Designing a minibinder against a CENP-V/GFA domain-containing protein

The target is a CENP-V/GFA domain-containing protein from leotiomyceta.

Target sequence, possibly a single domain: MPSSSCLCGSNLISYTGTPTLKFRCHCTDERKLTGAAFALNVLWPSTTLSVVSGALKVWGKDVENGNTISNHSCGECGSLLYRTSTGYPGMMVLKAGCMDDGVEATKEFVPEVEIYTRSRAPWVPAVEGSVQEWAGFGSGAEGVAQK

Starting binder sequence: GNELLAGSSQEELDEIMEELRRRSRSHPRAQQMYQIFLEKYRRVMGQEPNEEVLQEAAAIVQFLRQFIQRALEDARRERRRRRRRRRQ

Modelled complex:
Amino acid sequence: MPSSSCLCGSNLISYTGTPTLKFRCHCTDERKLTGAAFALNVLWPSTTLSVVSGALKVWGKDVENGNTISNHSCGECGSLLYRTSTGYPGMMVLKAGCMDDGVEATKEFVPEVEIYTRSRAPWVPAVEGSVQEWAGFGSGAEGVAQK
Amino acid sequence: GNELLAGSSQEELDEIMEELRRRSRSHPRAQQMYQIFLEKYRRVMGQEPNEEVLQEAAAIVQFLRQFIQRALEDARRERRRRRRRRRQ
């Protein structure tokens, strides 16, 4: 059974099927949450996920488009396991870095979309073949707001 | 448009996908995402039909519908803002 867990092991999430979308997010919130230049995200229907053990700490933040994004993390070790958004009800965004099968589970993981590319670190190239979105999903590759 | 599609039949999902094709045709970014999700939908629906296959297909259609609706709403809001600035 495929699973995702926090670093200390006290929280375990199982999931089934194939992800709905694989994407990279460059937004500054994700960079702060993960401590990385971008987040590696895997979108799943909530009906395909189960919290098998432990309890996650939840912290929500209102974002620019009027939605609330909730961060589900381990209260002991701080691992961020997944995020949810009121803008995409019924969906959960797993952090690929917490998947237990590691490289084997994600060897087919190539981002299909990159979002918030307006915040891309200049030394991080675009994933070849992926759709580039200047801001959130649907915002356009070049960003009409190129200044 | 944000209702969950769990429990939908293949025929219902096919009808929604056709509607999304028409709605995305004139909006290039919606069209790009439609093509990505059409490929996913075809791949899932090419499998032996069962409840899990239909649930996976429903998730694809549900996310795409939410995406296209938001993309079209944002485009309408941007056109309204541009017209207001011109008049002022």

All structures and binding effects described here, however plausible, are computed predictions rather than measurements.

1. The predicted effect of R29Y, K40R and F63Y is that binding gets much weaker. In the starting binder, Arg29 rests against target Gly140 and Ala141, Lys40 forms a salt bridge with target Glu112, and Phe63 sits among target Leu21, Leu43, Tyr88 and Phe137. An added hydroxyl may be costly in that largely nonpolar patch, but the candidate has no reliable pose in which to check this. The starting design remains the incumbent, the best design so far and the basis for the next candidate.

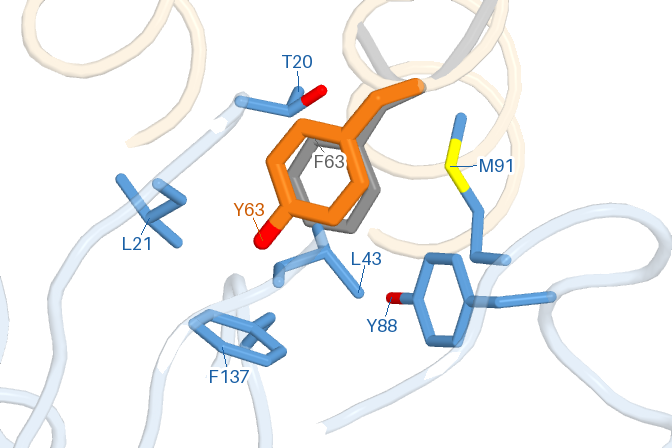
F63Y overlaid on the earlier pose near target Leu43, Tyr88 and Phe137, with the old side chain gray, the new one orange and target residues blue. The close-ups each come from a single predicted structure, whose polar contacts are dashed; the text goes by what most predictions agree on, which may be fewer bonds.

2. Due to L4F, Q62T and F63E, the predicted interaction is severely undermined. The incumbent's Leu4, in a loop, touches target Pro89, and its Gln62, on helix 3, hydrogen-bonds to that proline's backbone. The candidate cannot be placed with confidence. Burying a charge where binder Phe63 sat is a plausible cost, though the other mutations may contribute.

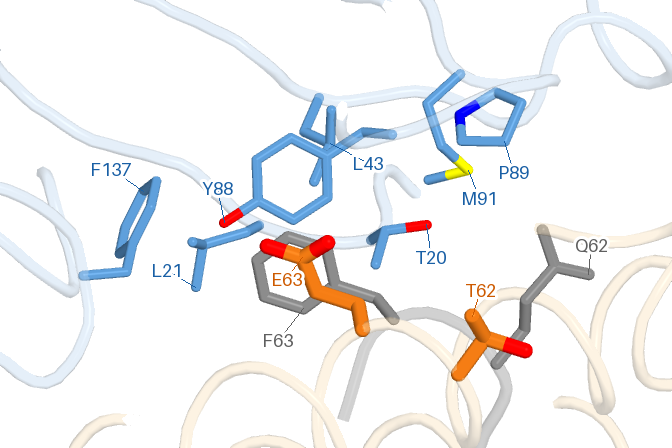
F63E and Q62T beside target Leu43, Tyr88, Pro89 and Phe137.

3. The binder with K40L and F63I is expected to bind far less avidly than the incumbent. Leucine cannot reproduce binder Lys40's salt bridge or its hydrogen bond to the target Thr20 backbone. Isoleucine keeps position 63 hydrophobic but lacks the broad, flat ring. Shape may therefore matter alongside hydrophobicity, although the pose is uncertain and the two effects cannot be separated.

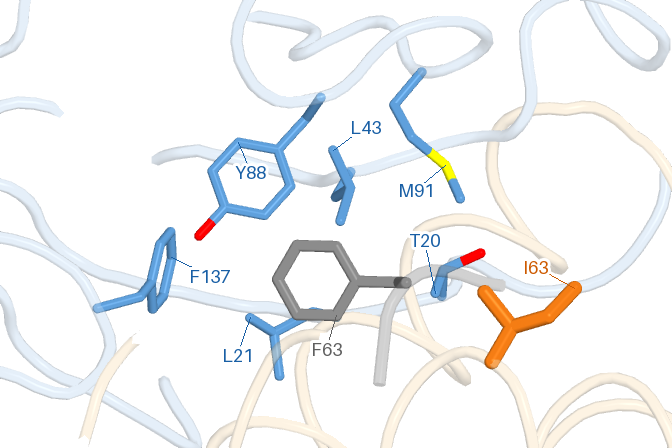
F63I overlaid on the earlier pose among target Leu21, Leu43, Tyr88 and Phe137.

4. The binder bearing M33N and F37V is predicted to engage the target less tightly than the incumbent does. On binder helix 2, Met33 lies against target Val113, and Phe37 covers target Thr20 and Leu21. No dependable pose emerges, but both replacements are smaller and asparagine is polar, so they presumably cover this surface less well.

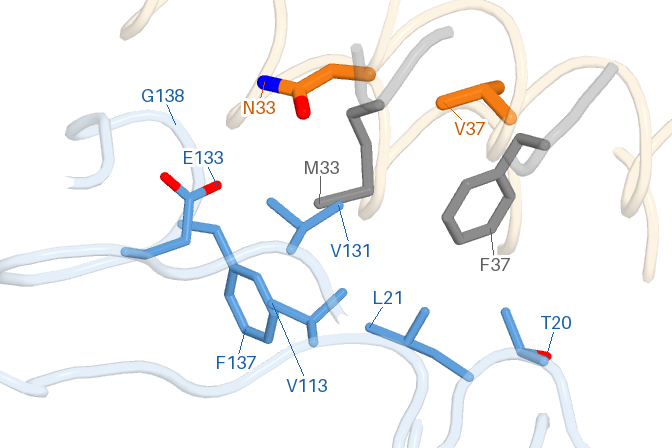
M33N and F37V with target Thr20, Leu21 and Val113.

5. The computed effect of Q32R and R43E is that binding gets stronger. Binder Gln32 only grazes target Val131, whereas the longer arginine lies against it and hydrogen-bonds to the target Gly129 backbone. Binder Arg43 has no lasting partner, while Glu43 accepts a hydrogen bond from target Thr18. The pose also shifts: binder Arg29 gains a salt bridge to target Glu133, and binder Ile36 meets target Glu112. Binder Lys40 trades its bonds to target Thr20 and Glu112 for one to target Thr18, and binder Gln62 loses its hydrogen bond. The gain may come from this whole rearrangement, and both mutations enter the incumbent.

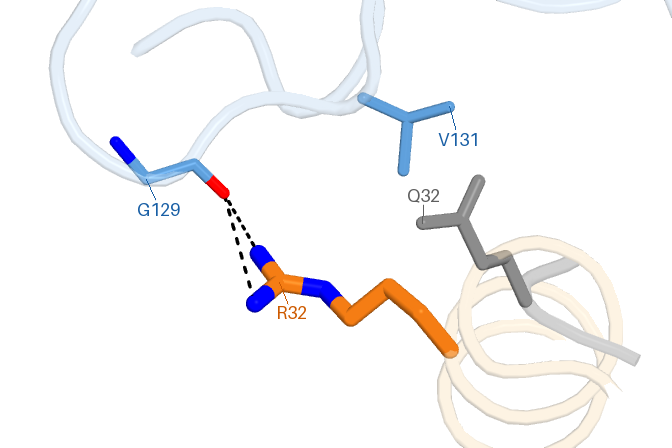
Q32R beside target Gly129 and Val131.

6. Due to N2D and R70Y, the modelled interaction is greatly weakened. Binder Asn2 lies in a loop with no stable target contact, and binder Arg70, on helix 3, leans on target Gly138. A rigid ring may fit there less easily than a flexible arginine, but without a trustworthy pose the cause stays open.

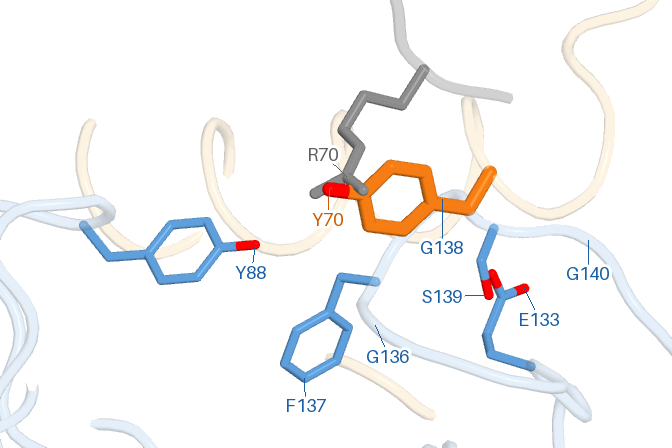
R70Y overlaid on the earlier pose near target Tyr88, Phe137 and Gly138.

7. The binder with F67Y and E78Q is predicted to bind more avidly than the incumbent. On binder helix 3, Tyr67 preserves phenylalanine's packing against target Glu133, Phe137 and Gly138 and adds a hydrogen bond to that glutamate. Binder Glu78 has no regular contact, but neutral Gln78 reaches target Glu142, perhaps because charge repulsion is relieved. Either mutation could account for the gain, which comes despite binder Phe63 losing touch with target Met91. Both are carried forward.

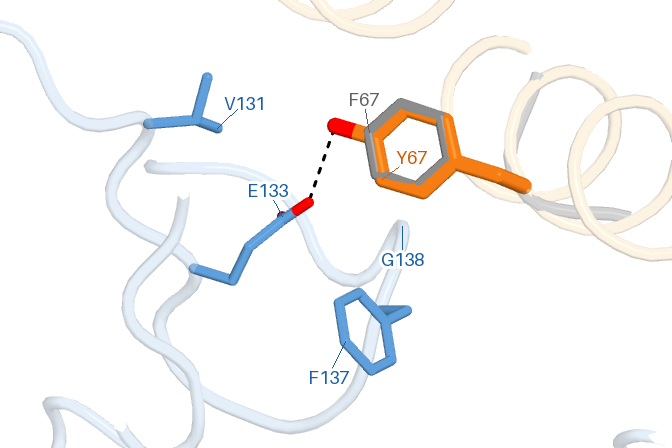
F67Y with target Glu133, Phe137 and Gly138.

8. The binder bearing E43N, I60V and Q62K is expected to engage the target less tightly than the incumbent does. Binder Asn43 loses glutamate's faint contact with target Thr18, and the shorter Val60 gives up isoleucine's packing against target Met91. Binder Lys62 hydrogen-bonds to the backbone of target Pro89, where glutamine simply packed. Binder Lys40 regains its original polar bonds, but binder Ile36, Phe37 and Glu56 each lose packing. The polar gains apparently do not repay the looser fit.

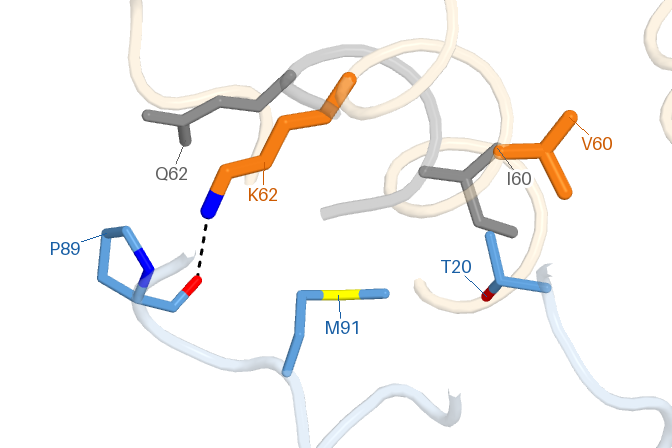
Q62K and I60V near target Thr20, Pro89 and Met91.

9. The expected effect of E52A, R70T and R76A is that binding stays about the same. Binder Thr70 touches target Gly138 just as arginine does, suggesting that a short side chain suffices. Binder Glu52 and Arg76 have no persistent contacts to lose, and Ala52 merely brushes target Thr47. Elsewhere, binder helix 3 gains packing against target Thr47 and Thr48, and target Met91 meets binder Phe63 instead of Ile60. These mutations are not kept.

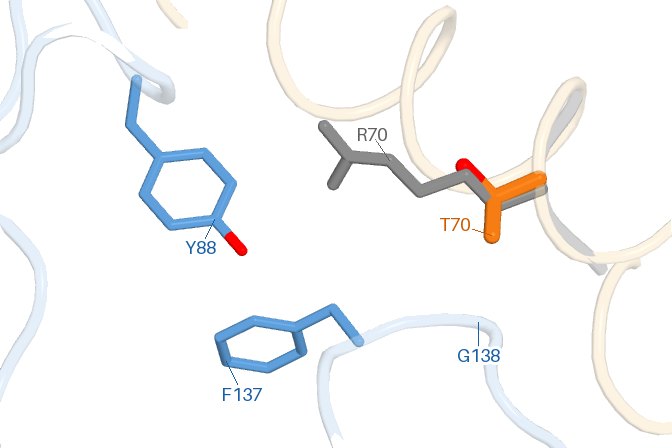
R70T beside target Tyr88, Phe137 and Gly138.

10. Due to D74T and R84G, the predicted interaction is badly undermined. Binder Asp74 lies against target Ser139, while binder Arg84 has no steady partner on the target. Glycine may destabilize the end of helix 3, but the candidate's placement is unreliable and the contacts do not explain so large a loss.

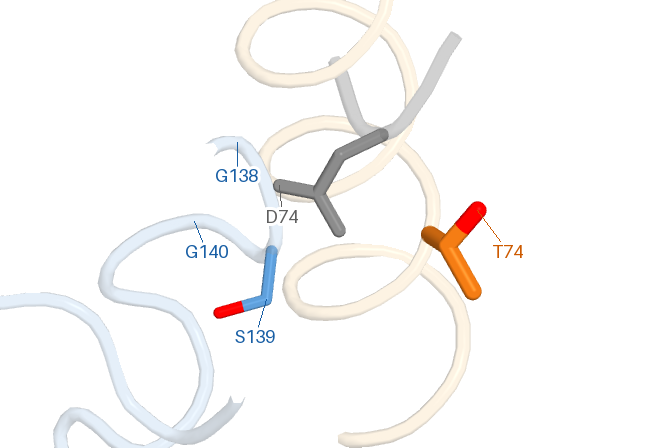
D74T overlaid on the earlier pose near target Gly138, Ser139 and Gly140.

11. The binder with Y67Q and Q78F is expected to bind much less avidly than the incumbent. Glutamine can still form hydrogen bonds, but it lacks the ring that binder Tyr67 lays against target Glu133, Phe137 and Gly138. Binder Phe78 puts a nonpolar group at a position that faced target Glu142. Either could hurt, and no convincing pose distinguishes them.

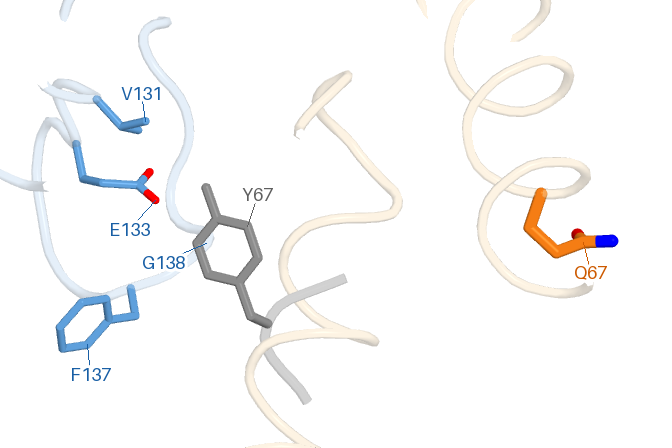
Y67Q overlaid on the earlier pose with target Glu133, Phe137 and Gly138.

12. The binder bearing I36A, Q66P and D74E is predicted to hold the target far less tightly than the incumbent does. The incumbent's Ile36 touches target Glu112, its Gln66 hydrogen-bonds to the target Gly87 backbone, and its Asp74 meets target Ser139. Proline cannot donate that hydrogen bond and tends to break helices. It is a natural suspect, though it is not tested alone and the pose is unresolved.

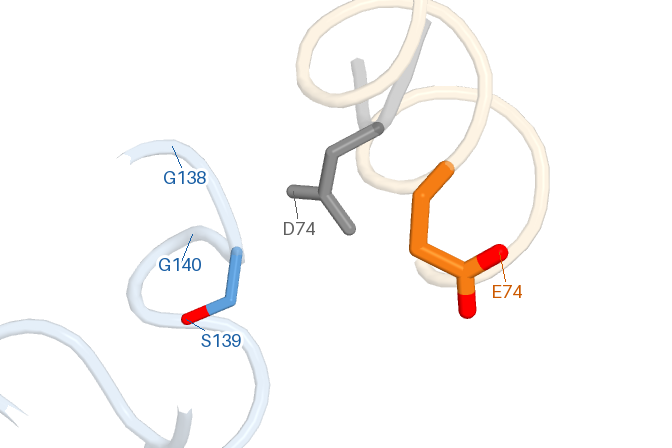
D74E overlaid on the earlier pose beside target Gly138, Ser139 and Gly140.

13. The predicted effect of M33I and A59W is that binding gets much weaker. Binder Ala59 sits close against target Gly90 and Met91, probably leaving little room for tryptophan. Branched isoleucine may also fail to match binder Met33's reach to target Leu21 and Val113. Both ideas rest on the incumbent's structure, since the candidate finds no clear placement.

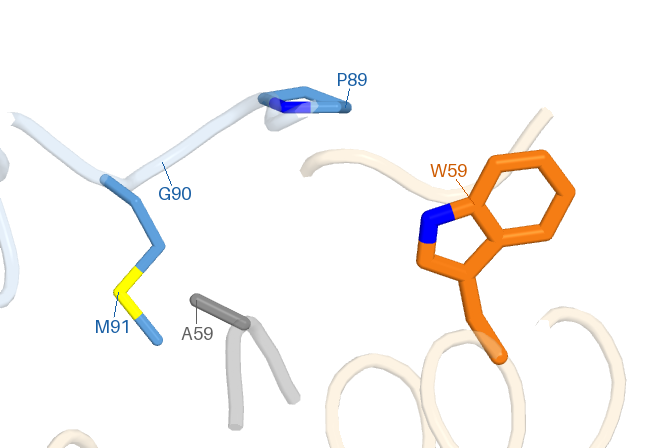
A59W overlaid on the earlier pose near target Pro89, Gly90 and Met91.

14. With L4N and K40R, the modelled interaction is essentially undisturbed. Binder Asn4 gives up leucine's contact with target Pro89. Binder Arg40 keeps lysine's packing against target Thr20 and adds a hydrogen bond to the target Pro19 backbone and a salt bridge to target Glu112, but it also approaches the positive target Lys22. Gains and costs may cancel, and the incumbent stays. This tolerance of K40R hints that R29Y or F63Y drove the loss in candidate 1, albeit in a different background.

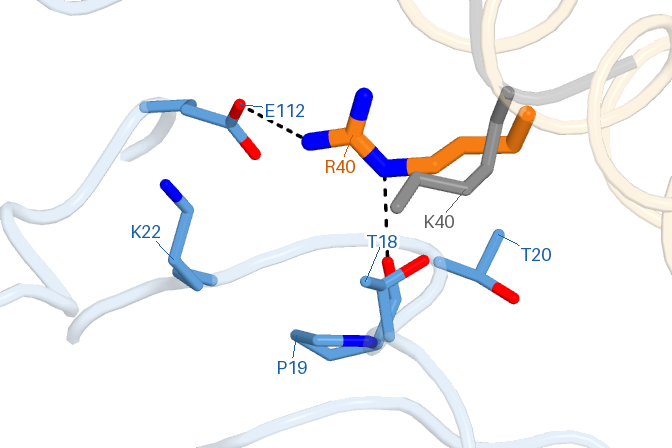
K40R among target Pro19, Thr20, Lys22 and Glu112.

15. The binder with R32Y and Q62M is predicted to bind far less avidly than the incumbent. Binder Arg32 lies along target Val131, and binder Gln62 against target Pro89. Both replacements could in principle pack against those nonpolar partners, so the old contacts offer no clear explanation, and the new ones cannot be assigned reliably.

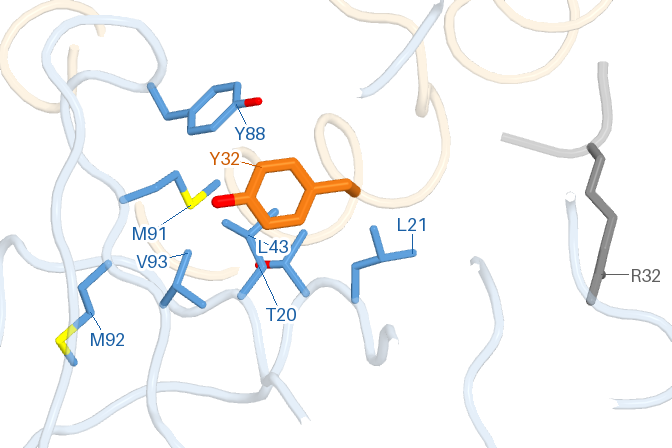
R32Y overlaid on the earlier pose, with target Leu21, Leu43, Tyr88 and Met91 drawn.

16. The binder bearing R29D, F37N and R70T is expected to engage the target much less tightly than the incumbent does. Binder Asp29 touches target Val131 but sets a negative charge beside target Glu133, replacing arginine's salt bridge with likely repulsion. Binder Asn37 scarcely reaches target Thr20, whereas phenylalanine covered both it and target Leu21. Binder Thr70 still meets target Gly138 and is tolerated in candidate 9, so the charge reversal and the lost ring are the likelier causes.

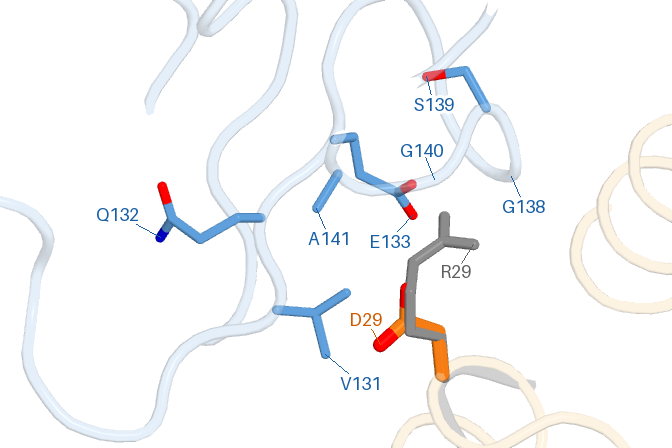
R29D near target Val131, Glu133 and Gly140.

17. The computed effect of E52A, R70T and D74T is that binding gets stronger. Binder Thr74 retains aspartate's contact with target Ser139 and adds a hydrogen bond to the target Gly138 backbone. Binder Ala52 and Thr70 behave as in candidate 9, brushing target Thr47 and touching target Gly138, respectively. That comparison points toward Thr74, whose hydroxyl can donate a hydrogen bond where a carboxylate cannot. Yet D74T also appears in the large loss of candidate 10, so it may need Thr70 one turn away, or R84G may have masked its benefit. E52A, R70T and D74T all enter the incumbent.

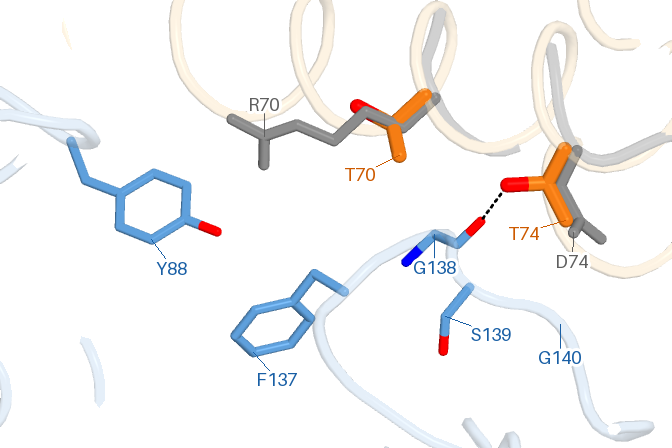
D74T and R70T beside target Phe137, Gly138 and Ser139.

18. Due to I60V, Q66S and A71R, the predicted interaction is severely undermined. The incumbent's Ile60 rests on target Pro45, its Gln66 bonds to the target Gly87 backbone and lies against target Tyr88, and its Ala71 just skims target Gly138. Valine and serine may fall short of their partners, while arginine may crowd the target loop. The pose is too uncertain to decide, and the incumbent stands.

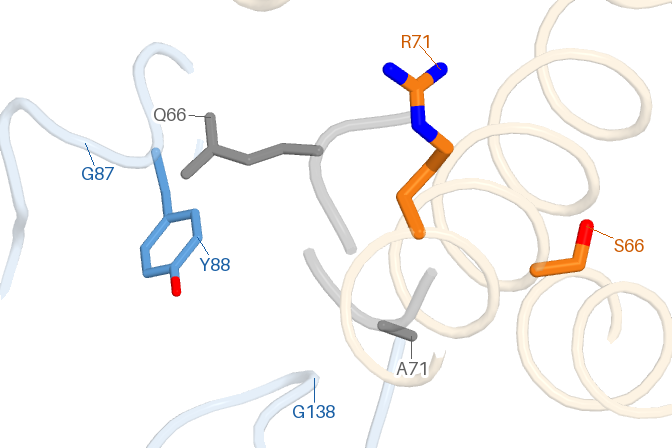
A71R and Q66S overlaid on the earlier pose near target Gly87, Tyr88 and Gly138.

The best design overall is candidate 17, which carries Q32R, R43E, E52A, F67Y, R70T, D74T and E78Q. Its interface is modelled with confidence, and it is predicted to bind far better than the starting design.

Final binder sequence: GNELLAGSSQEELDEIMEELRRRSRSHPRAQRMYQIFLEKYREVMGQEPNEAVLQEAAAIVQFLRQYIQTALETARRQRRRRRRRRRQ

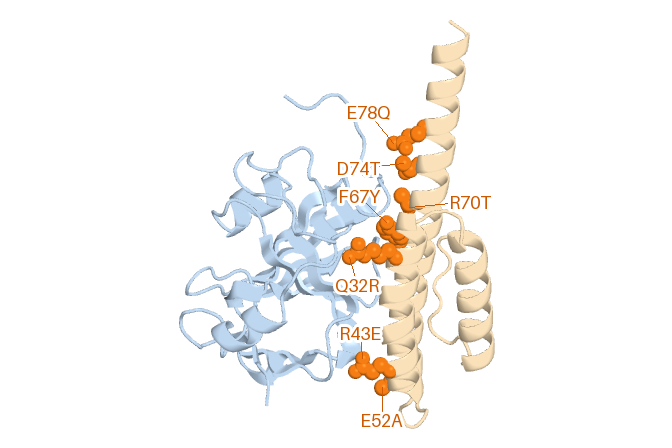
The final complex, with the target pale blue, the binder pale orange and side chains that differ from the start as orange spheres.

The predictions favor a binder with a hydrophobic center spread over two helices. Binder Phe63 sits among target Leu43, Tyr88, Met91 and Phe137, while binder Met33 and Phe37 together cover target Thr20, Leu21 and Val113. A small Ala59 on the binder suits the close approach to target Gly90, and binder Ile60 supplies nonpolar bulk against target Pro45. Binder Tyr67 combines ring packing against target Phe137 with a hydrogen bond to target Glu133.

Around this center, the predictions favor a positive charge at binder position 29, also paired with target Glu133, and hydrogen-bonding side chains that reach exposed backbone. Binder Arg32, Gln66 and Thr74 meet target Gly129, Gly87 and Gly138, respectively, with the compact binder Thr70 alongside. Binder Lys40 and Glu43 secure another edge at target Thr18.

The predictions disfavor replacing binder Phe63, even with tyrosine or isoleucine, removing the rings at positions 37 and 67, and making position 29 acidic. They also argue against a large side chain at position 59 or 71, an aromatic ring at 32 or 70, and introducing proline or glycine into helix 3. Because every candidate combines mutations, each of these single-position preferences remains an inference.